# Changes to a nanobody directed at a PqqD family protein

## The starting design

The starting design was a 114-residue nanobody modelled against a PqqD family protein from an Acidobacteriota bacterium. All structures and changes in binding were computed, and none was measured experimentally. Numbering runs sequentially along each chain, without an antibody scheme.

Target: MKRKRNFLAMTPLRARDWNVGEDGRVRVLVPRYGSHRFGRWLAARVDRGPIRVRLDQTGSLVWKACDGTRNVAQIAEQVAPDLQAGSDEIHDRMSTYFRELEVSRFIRWQ

Starting design: QVQLVESGGGLVQAEGSLRLSCLVSGDHVVFFDTGWYRQAPGKQREFVARIDLFQDKTYADSVRGRFTISKDNSKKTLYLQMGSLQPEDTAVYYCRLDDEDSYWGQGTQVTVSS

Modelled complex:
């Protein structure tokens, strides 16, 4: 689309359940049979938990920051010390990451 | 079901180049750590290169400057561009996708003649 929305000014909010393992990395929990009540009921019946998508270390830090109170620019600044890259490169990587999160319906925009 | 299929191996003369590809199938695999390993005759499997979603790349010392790892999320394909190949690079090359479990491809043979 056009530059009507400034990506860096957009505020992401987590849209999936998640937990943190002993390695400090986030696992995003994705329903196997859909997130609807019937899907959750079916998953419990067949004794198969949700799909666990383990994020990398930086991805986990970004995910934790997606609490609806920070825009992308603020999140990028928060995680910048963990990246060995210039400012423009960090924003490109953030764009790629958030695109994947959005496609997977892991986040929504406020 | 996660599946990995390598291709692009073959016979090449020293100082030559090859590009390996690894097609990855499965749900949400773009978030997994991905990389290349290799195993030469009589040796243990060794690390070659790794790339994460934030495009941080790590290389073994023996290939740094000669090999380039990359990936294309839209095609779910991991690449290894190998340049300045030497006979010591002869090995079976495996792609790996790392999650709670490790997933390996079948491997592709690279043979570098002198």
């Amino acid at each position: 689309m056009k530059r009507k929305r400034n990506f860096l000014a957009m505020t992401p909010l987590r849209a999936r359940d998640w937990n943190v393992g002993e390695d400090g990395r986030v696992r995003v929990l994705v329903p196997r049979y859909g997130s609807h009540r019937f899907g959750r009921w079916l998953a419990a019946r067949v004794d198969r938990g949700p799909i666990r998508v383990r994020l990398d270390q930086t991805g986990s830090l970004v995910w934790k920051a997606c609490d609806g109170t920070r825009n992308v620019a603020q999140i990028a600044e928060q995680v910048a010390p963990d990246l060995q890259a210039g400012s423009d490169e960090i924003h490109d990587r953030m764009s790629t990451y958030f695109r994947e999160l959005e496609v997977s319906r892991f986040i929504r925009w406020q | 079901q996660v599946q990995l299929v390598e291709s692009g191996g073959g016979l090449v003369q020293a100082e030559g180049s090859l590009r390996l590809s690894c097609l990855v199938s499965g749900d949400h695999v773009v978030f997994f750590d991905t990389g290349w390993y290799r195993q030469a005759p009589g040796k243990q499997r060794e690390f070659v290169a790794r790339i994460d979603l934030f495009q941080d790349k790590t290389y073994a010392d023996s290939v740094r400057g000669r090999f380039t790892i990359s990936k294309d999320n839209s095609k779910k394909t991991l690449y290894l561009q190998m340049g300045s190949l030497q006979p010591e690079d002869t090995a079976v090359y495996y792609c790996r996708l790392d999650d709670e479990d490790s997933y390996w491809g079948q491997g592709t043979q690279v043979t570098v003649s002198s």

All three binding loops met the target. In CDR1, H28 and F31 lay against target V53 and F106, with F31 also reaching the helix bearing Y97 and L101. In CDR2, F54 sat among the target's helices. Binder D33, D56, D98 and E100 formed salt bridges with target R25, R93, R54 and R27, respectively. Each mutant was made from the best design so far, called the working design.

## D98S and D99E

This CDR3 mutant was predicted to underperform the working design. Binder D98 had paired with target R54, which the neutral serine only grazed. Binder position 99 also lost its backbone hydrogen bond to R54, and the glutamate merely brushed target I51 and R52. Either loss may have mattered, and neither change was kept.

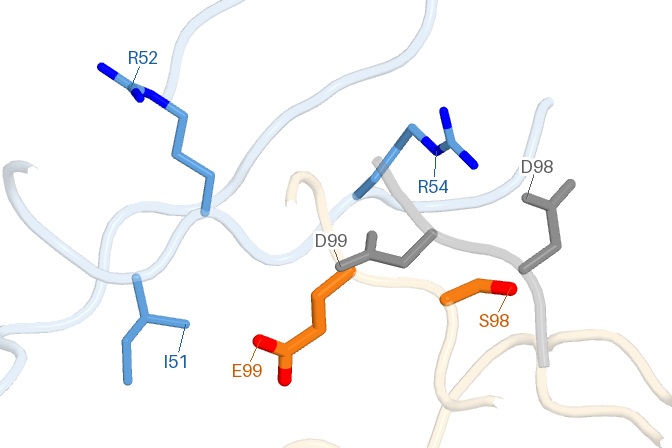
D98S and D99E near target I51, R52 and R54, with old side chains gray, new ones orange and target residues blue. In every panel, a dashed line is a polar contact in that particular model; the description keeps to bonds found in a majority of the models.

## F31L and F54L

Together, F31L and F54L caused a large decrease in predicted binding and were discarded. The phenylalanines had made the binder's broadest contacts, F31 around target L55, L101 and F106, and F54 around target V62, L83 and M94. The mutant could not be placed reliably, leaving each leucine's share unclear.

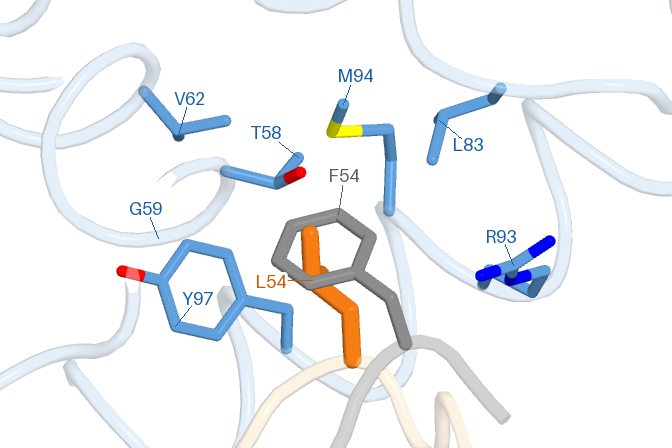
F54L among target V62, L83, M94 and Y97.

## H28A and D56Q

The H28A/D56Q mutant was expected to bind less avidly than the working design and was set aside. Alanine gave up the histidine's packing against target V53 and F106, while glutamine lost the salt bridge to target R93. The binder shifted, its D27 reaching target R32 as its F31 left target V53, E100 and L101. The new contacts apparently did not compensate.

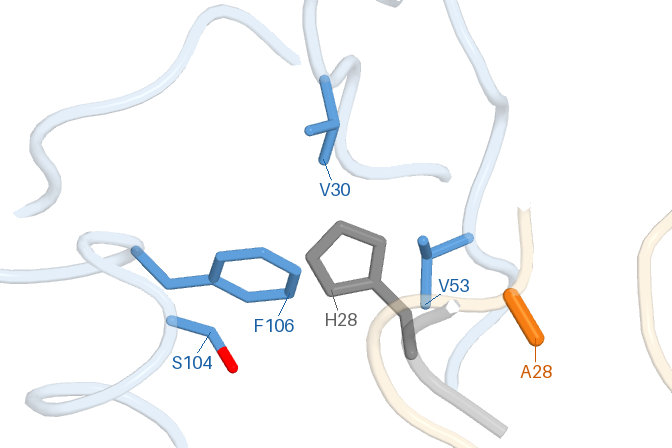
H28A beside target V30, V53, S104 and F106.

## D98W and E100Y

On this prediction, D98W with E100Y made binding far weaker, so the starting design remained. Both binder residues had supplied negative charges, to target R54 and R27 respectively, that aromatic rings cannot provide. That loss was a plausible cause, although no dependable arrangement emerged.

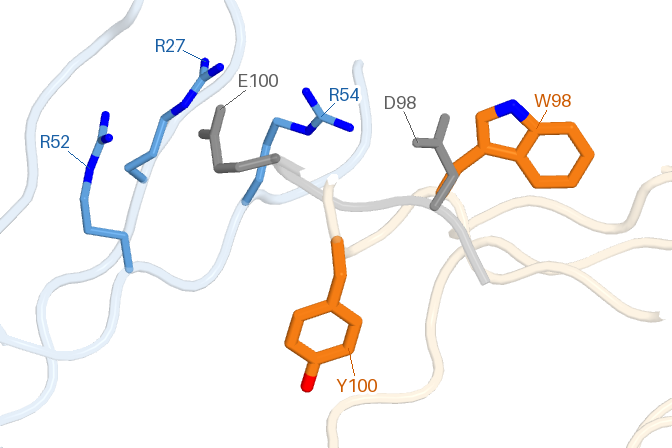
D98W and E100Y laid onto the earlier design's pose, near target R27, R52 and R54.

## H28F and D56T

The H28F/D56T mutant was predicted to bind better and became the working design. Binder F28 retained the contacts with target V53 and F106 and added target V30, I51 and S104. Binder T56 scarcely reached target R93, so that salt bridge was lost. Broader hydrophobic packing seemed the likelier source of the gain, but the changes were not tested separately.

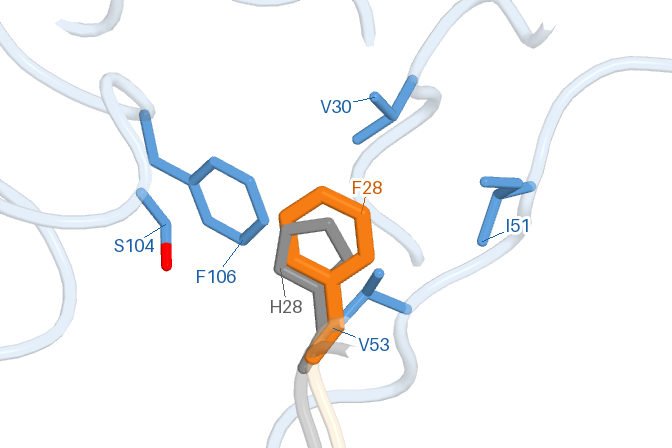
H28F against target V30, I51, V53, S104 and F106.

## F28Y and F31L

After F28Y and F31L, the binder was expected to bind more loosely, and both phenylalanines stayed. Binder Y28 no longer met target V53, and L31 fell short of target L55, L101 and S104. The smaller leucine may have underfilled its site, though the tyrosine hydroxyl could also have contributed.

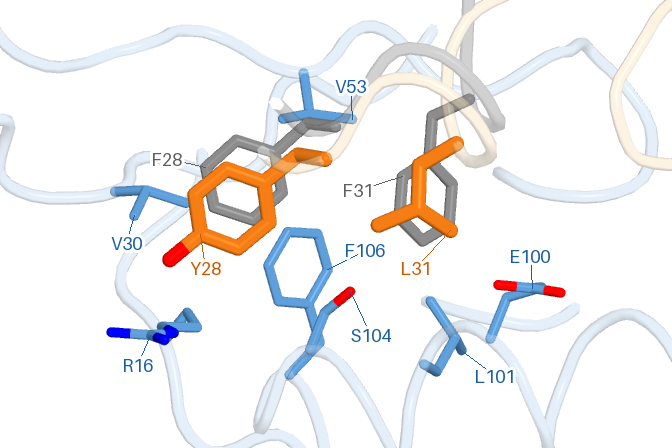
F28Y and F31L near target V30, V53, L101 and F106.

## F28I and F54I

The double isoleucine mutant fell far below the working design in predicted binding and was rejected. Binder I28 held no steady contact, and I54 kept target T58 and Y97 but lost V62, L83 and M94. Isoleucine branches close to the backbone, which may have limited its reach into these patches.

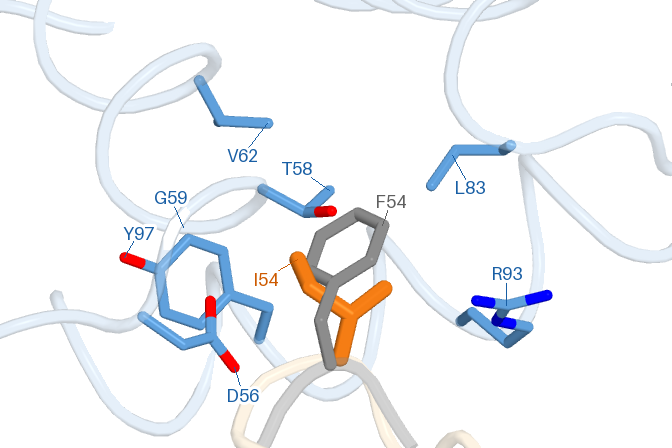
F54I among target T58, V62, L83, R93 and Y97.

## F31L

Alone, F31L decreased predicted binding and was not retained. Leucine kept only target E100 and F106 of the ring's partners. Binder F28 also lost target V53, and binder D99 lost its backbone hydrogen bond to target R54. The ring thus appeared both to fill its own site and to help seat the other contacts.

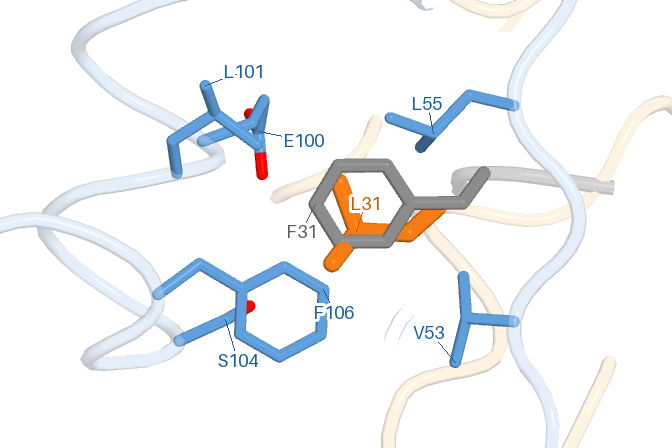
F31L against target V53, L55, E100, L101 and F106.

## F31H and L53F

The F31H/L53F mutant was expected to bind far less avidly and was discarded. It put a polar ring in the largely hydrophobic site of binder F31 and enlarged binder L53, which had rested on target Y97 and E100. Without a trustworthy placement, polarity and crowding both remained possible explanations.

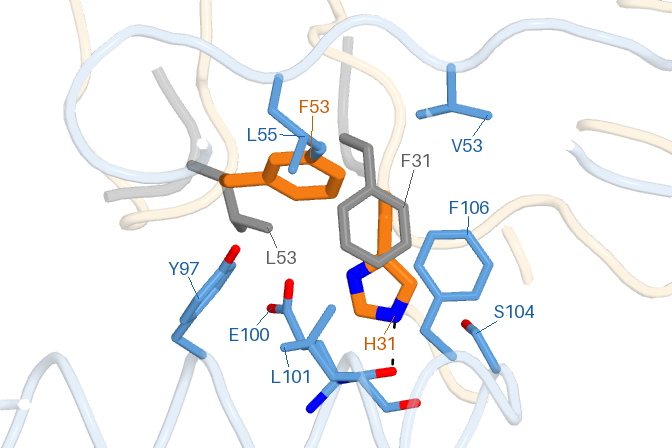
F31H and L53F near target L55, Y97, E100 and F106.

## Q55T and D98Y

By this prediction, Q55T with D98Y weakened binding, leaving the working design unchanged. Binder Q55 had only skimmed target R93 and T96, and threonine still skimmed R93. Binder position 98 had marginal contact with target R54 both before and after. These contacts did not explain the result, although binder D33 now lay near the like charge of target D56.

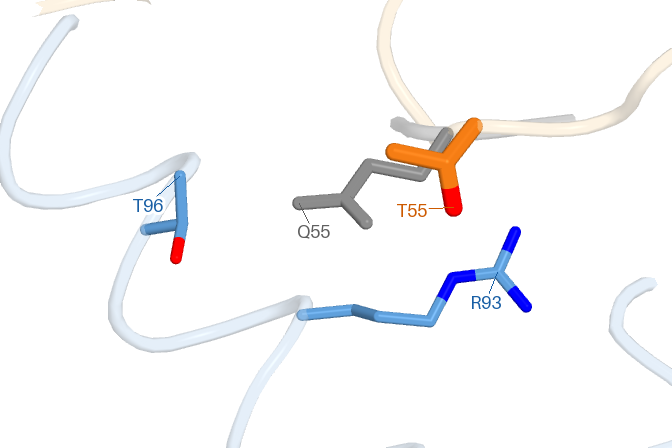
Q55T beside target R93 and T96.

## F54H

The F54H mutant was dropped, its predicted binding being far worse. Binder F54 had occupied a pocket lined by target V62, L83, M94 and Y97. Histidine yielded no reliable placement, suggesting that a polar ring could not supply the hydrophobic surface this pocket favored.

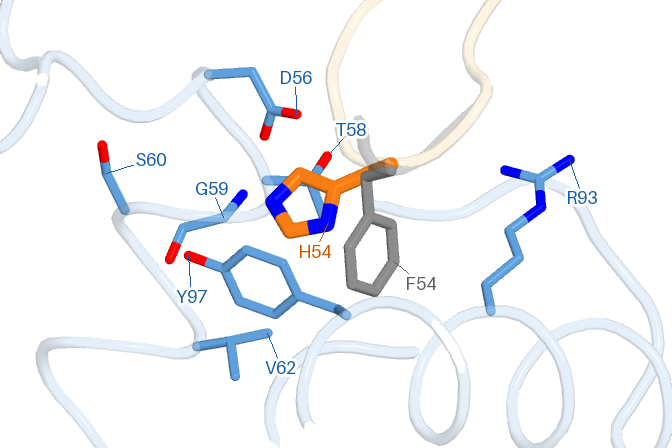
F54H laid onto the earlier design's pose, near target T58, V62, R93 and Y97.

## V29F and F31L

After V29F and F31L, modelled binding was much looser, and neither was kept. Binder position 29 made no lasting target contact with either side chain. Binder L31 lost target V53, L55 and S104, while binder F28 lost target I51 and V53. The drop exceeded that of F31L alone, so the added ring may have disturbed CDR1.

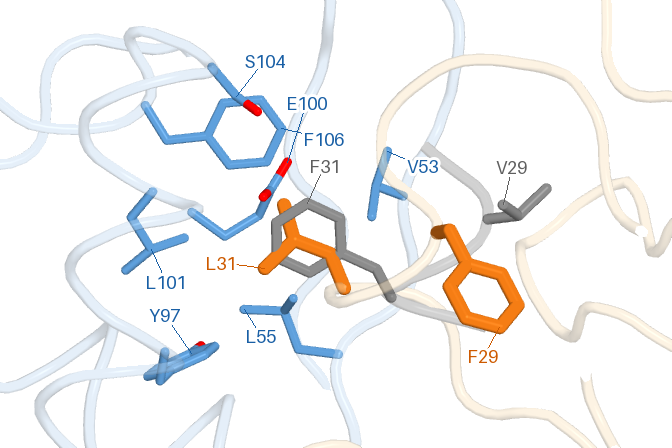
V29F and F31L with target V53, L55, L101 and F106.

## F54N

F54N was predicted to underperform the working design by a wide margin and was rejected. No credible complex replaced the one in which binder F54 had packed between the target's helices. As with histidine, burying a polar group there was probably costly.

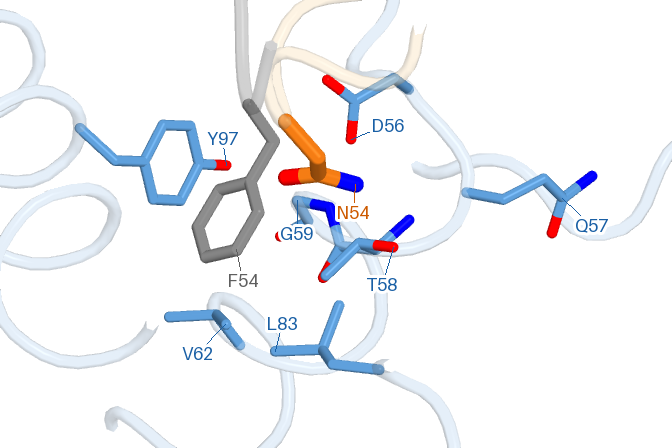
F54N laid onto the earlier design's pose, near target T58, V62, L83 and Y97.

## D52P and D101E

D52P with D101E increased predicted binding, and both were carried forward. Binder D52 had sat against target D56, placing two negative charges together, and proline kept the packing without the charge. Binder Q55 gained a backbone hydrogen bond to target D56 as binder L53 lost one, and binder F32 reached target V53. Binder position 101 had no steady contact in either form, so relief of repulsion was the likelier cause, though no mutant isolated it.

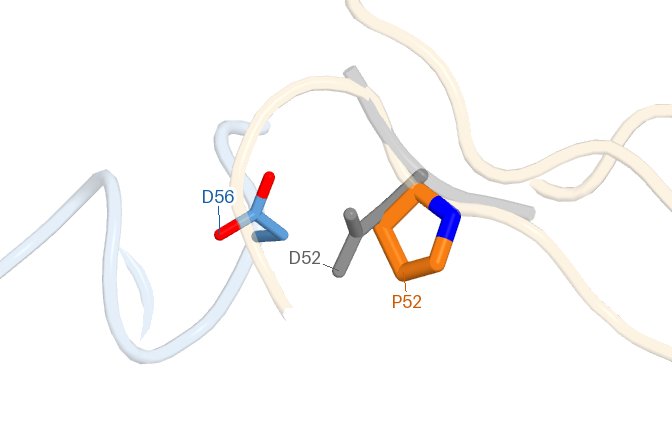
D52P beside target D56.

## F32D

The F32D mutant was expected to bind far less avidly and was not adopted. Aspartate exchanged the ring's packing on target V53 for salt bridges with target R25 and R54. However, binder D33 lost its own bridge to R25, and binder P52 and L53 lost packing on target D56 and E100, respectively. The new charge may have competed with its neighbor and unsettled CDR2.

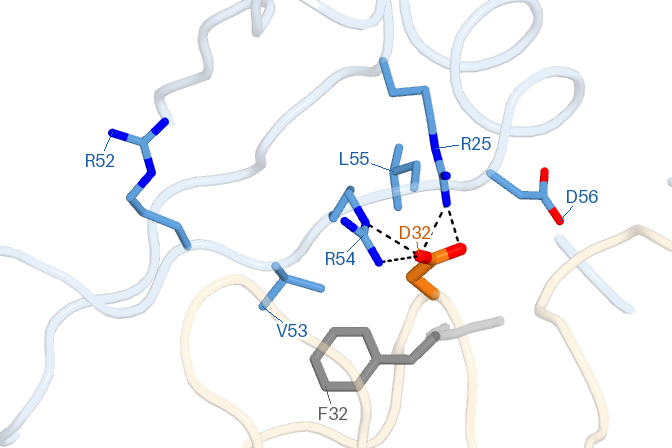
F32D near target R25, V53, R54 and D56.

## Q55S

On this prediction, Q55S made binding stronger, and it entered the working design. Glutamine had lain along target D56, Q57 and T58, hydrogen bonding through backbone atoms. Serine gave up Q57 but added hydrogen bonds to target D56 and T58, and binder L53 regained its backbone bond to target D56. The short hydroxyl side chain seemed better suited to this close polar contact.

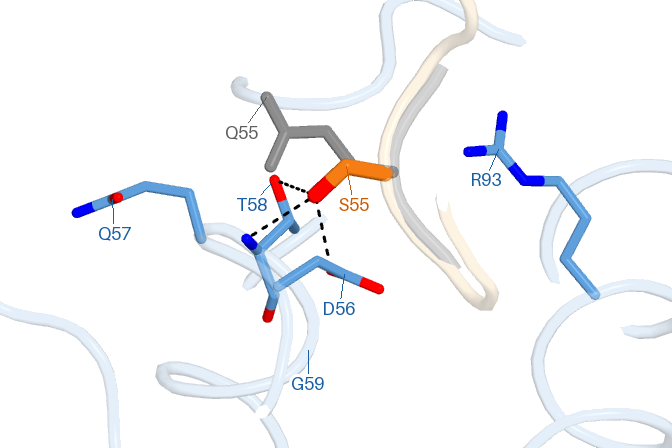
Q55S beside target D56, Q57 and T58.

## F54L

F54L alone brought no clear gain or loss in predicted binding, so phenylalanine stayed. Leucine reached the same pocket residues and kept the backbone hydrogen bonds to target D56 and R93. Elsewhere, binder F31 gained target Y97, and binder E100 lost a bridge to target R52. Aromaticity at position 54 appeared dispensable, at least in this background.

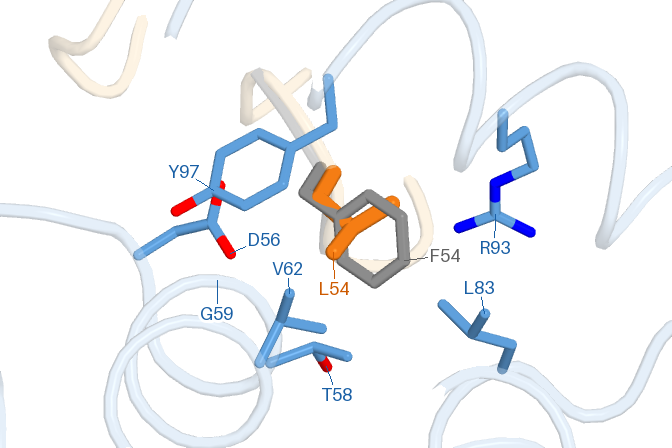
F54L among target D56, V62, L83, R93 and Y97.

## The final design

The best design carried H28F, D52P, Q55S, D56T and D101E. It was predicted to bind far better than the start, with a confidently modelled interface.

Final design: QVQLVESGGGLVQAEGSLRLSCLVSGDFVVFFDTGWYRQAPGKQREFVARIPLFSTKTYADSVRGRFTISKDNSKKTLYLQMGSLQPEDTAVYYCRLDDEESYWGQGTQVTVSS

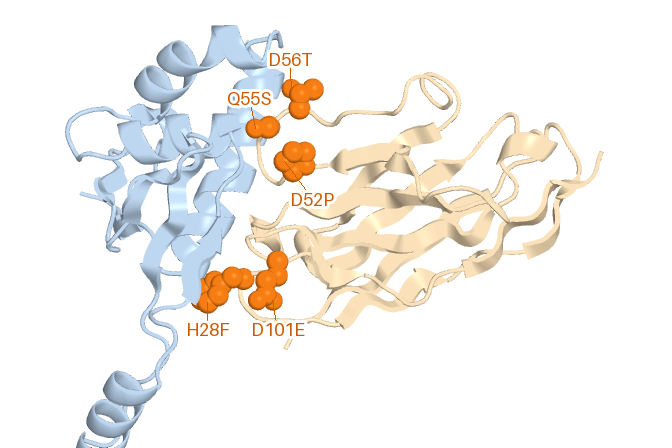
The final complex, with the target pale blue, the binder pale orange and side chains differing from the start as orange spheres.

The predictions favored two hydrophobic anchors. Phenylalanines at binder positions 28 and 31 covered the surface around target V53 and F106, while phenylalanine at 54, or leucine in the final background, filled the pocket between the helices. Beside target D56, they favored an uncharged proline at binder 52 and a small hydrogen-bonding serine at 55. Acidic binder residues at 33, 98 and 100 matched the target's strand arginines, with binder D99 holding target R54 through the backbone.

The predictions disfavored shrinking binder F31, making position 54 polar, and placing an acid at 32 despite its new salt bridges. On the weaker evidence of paired changes, they also argued against alanine or isoleucine at 28 and against removing the CDR3 acids at 98 and 100.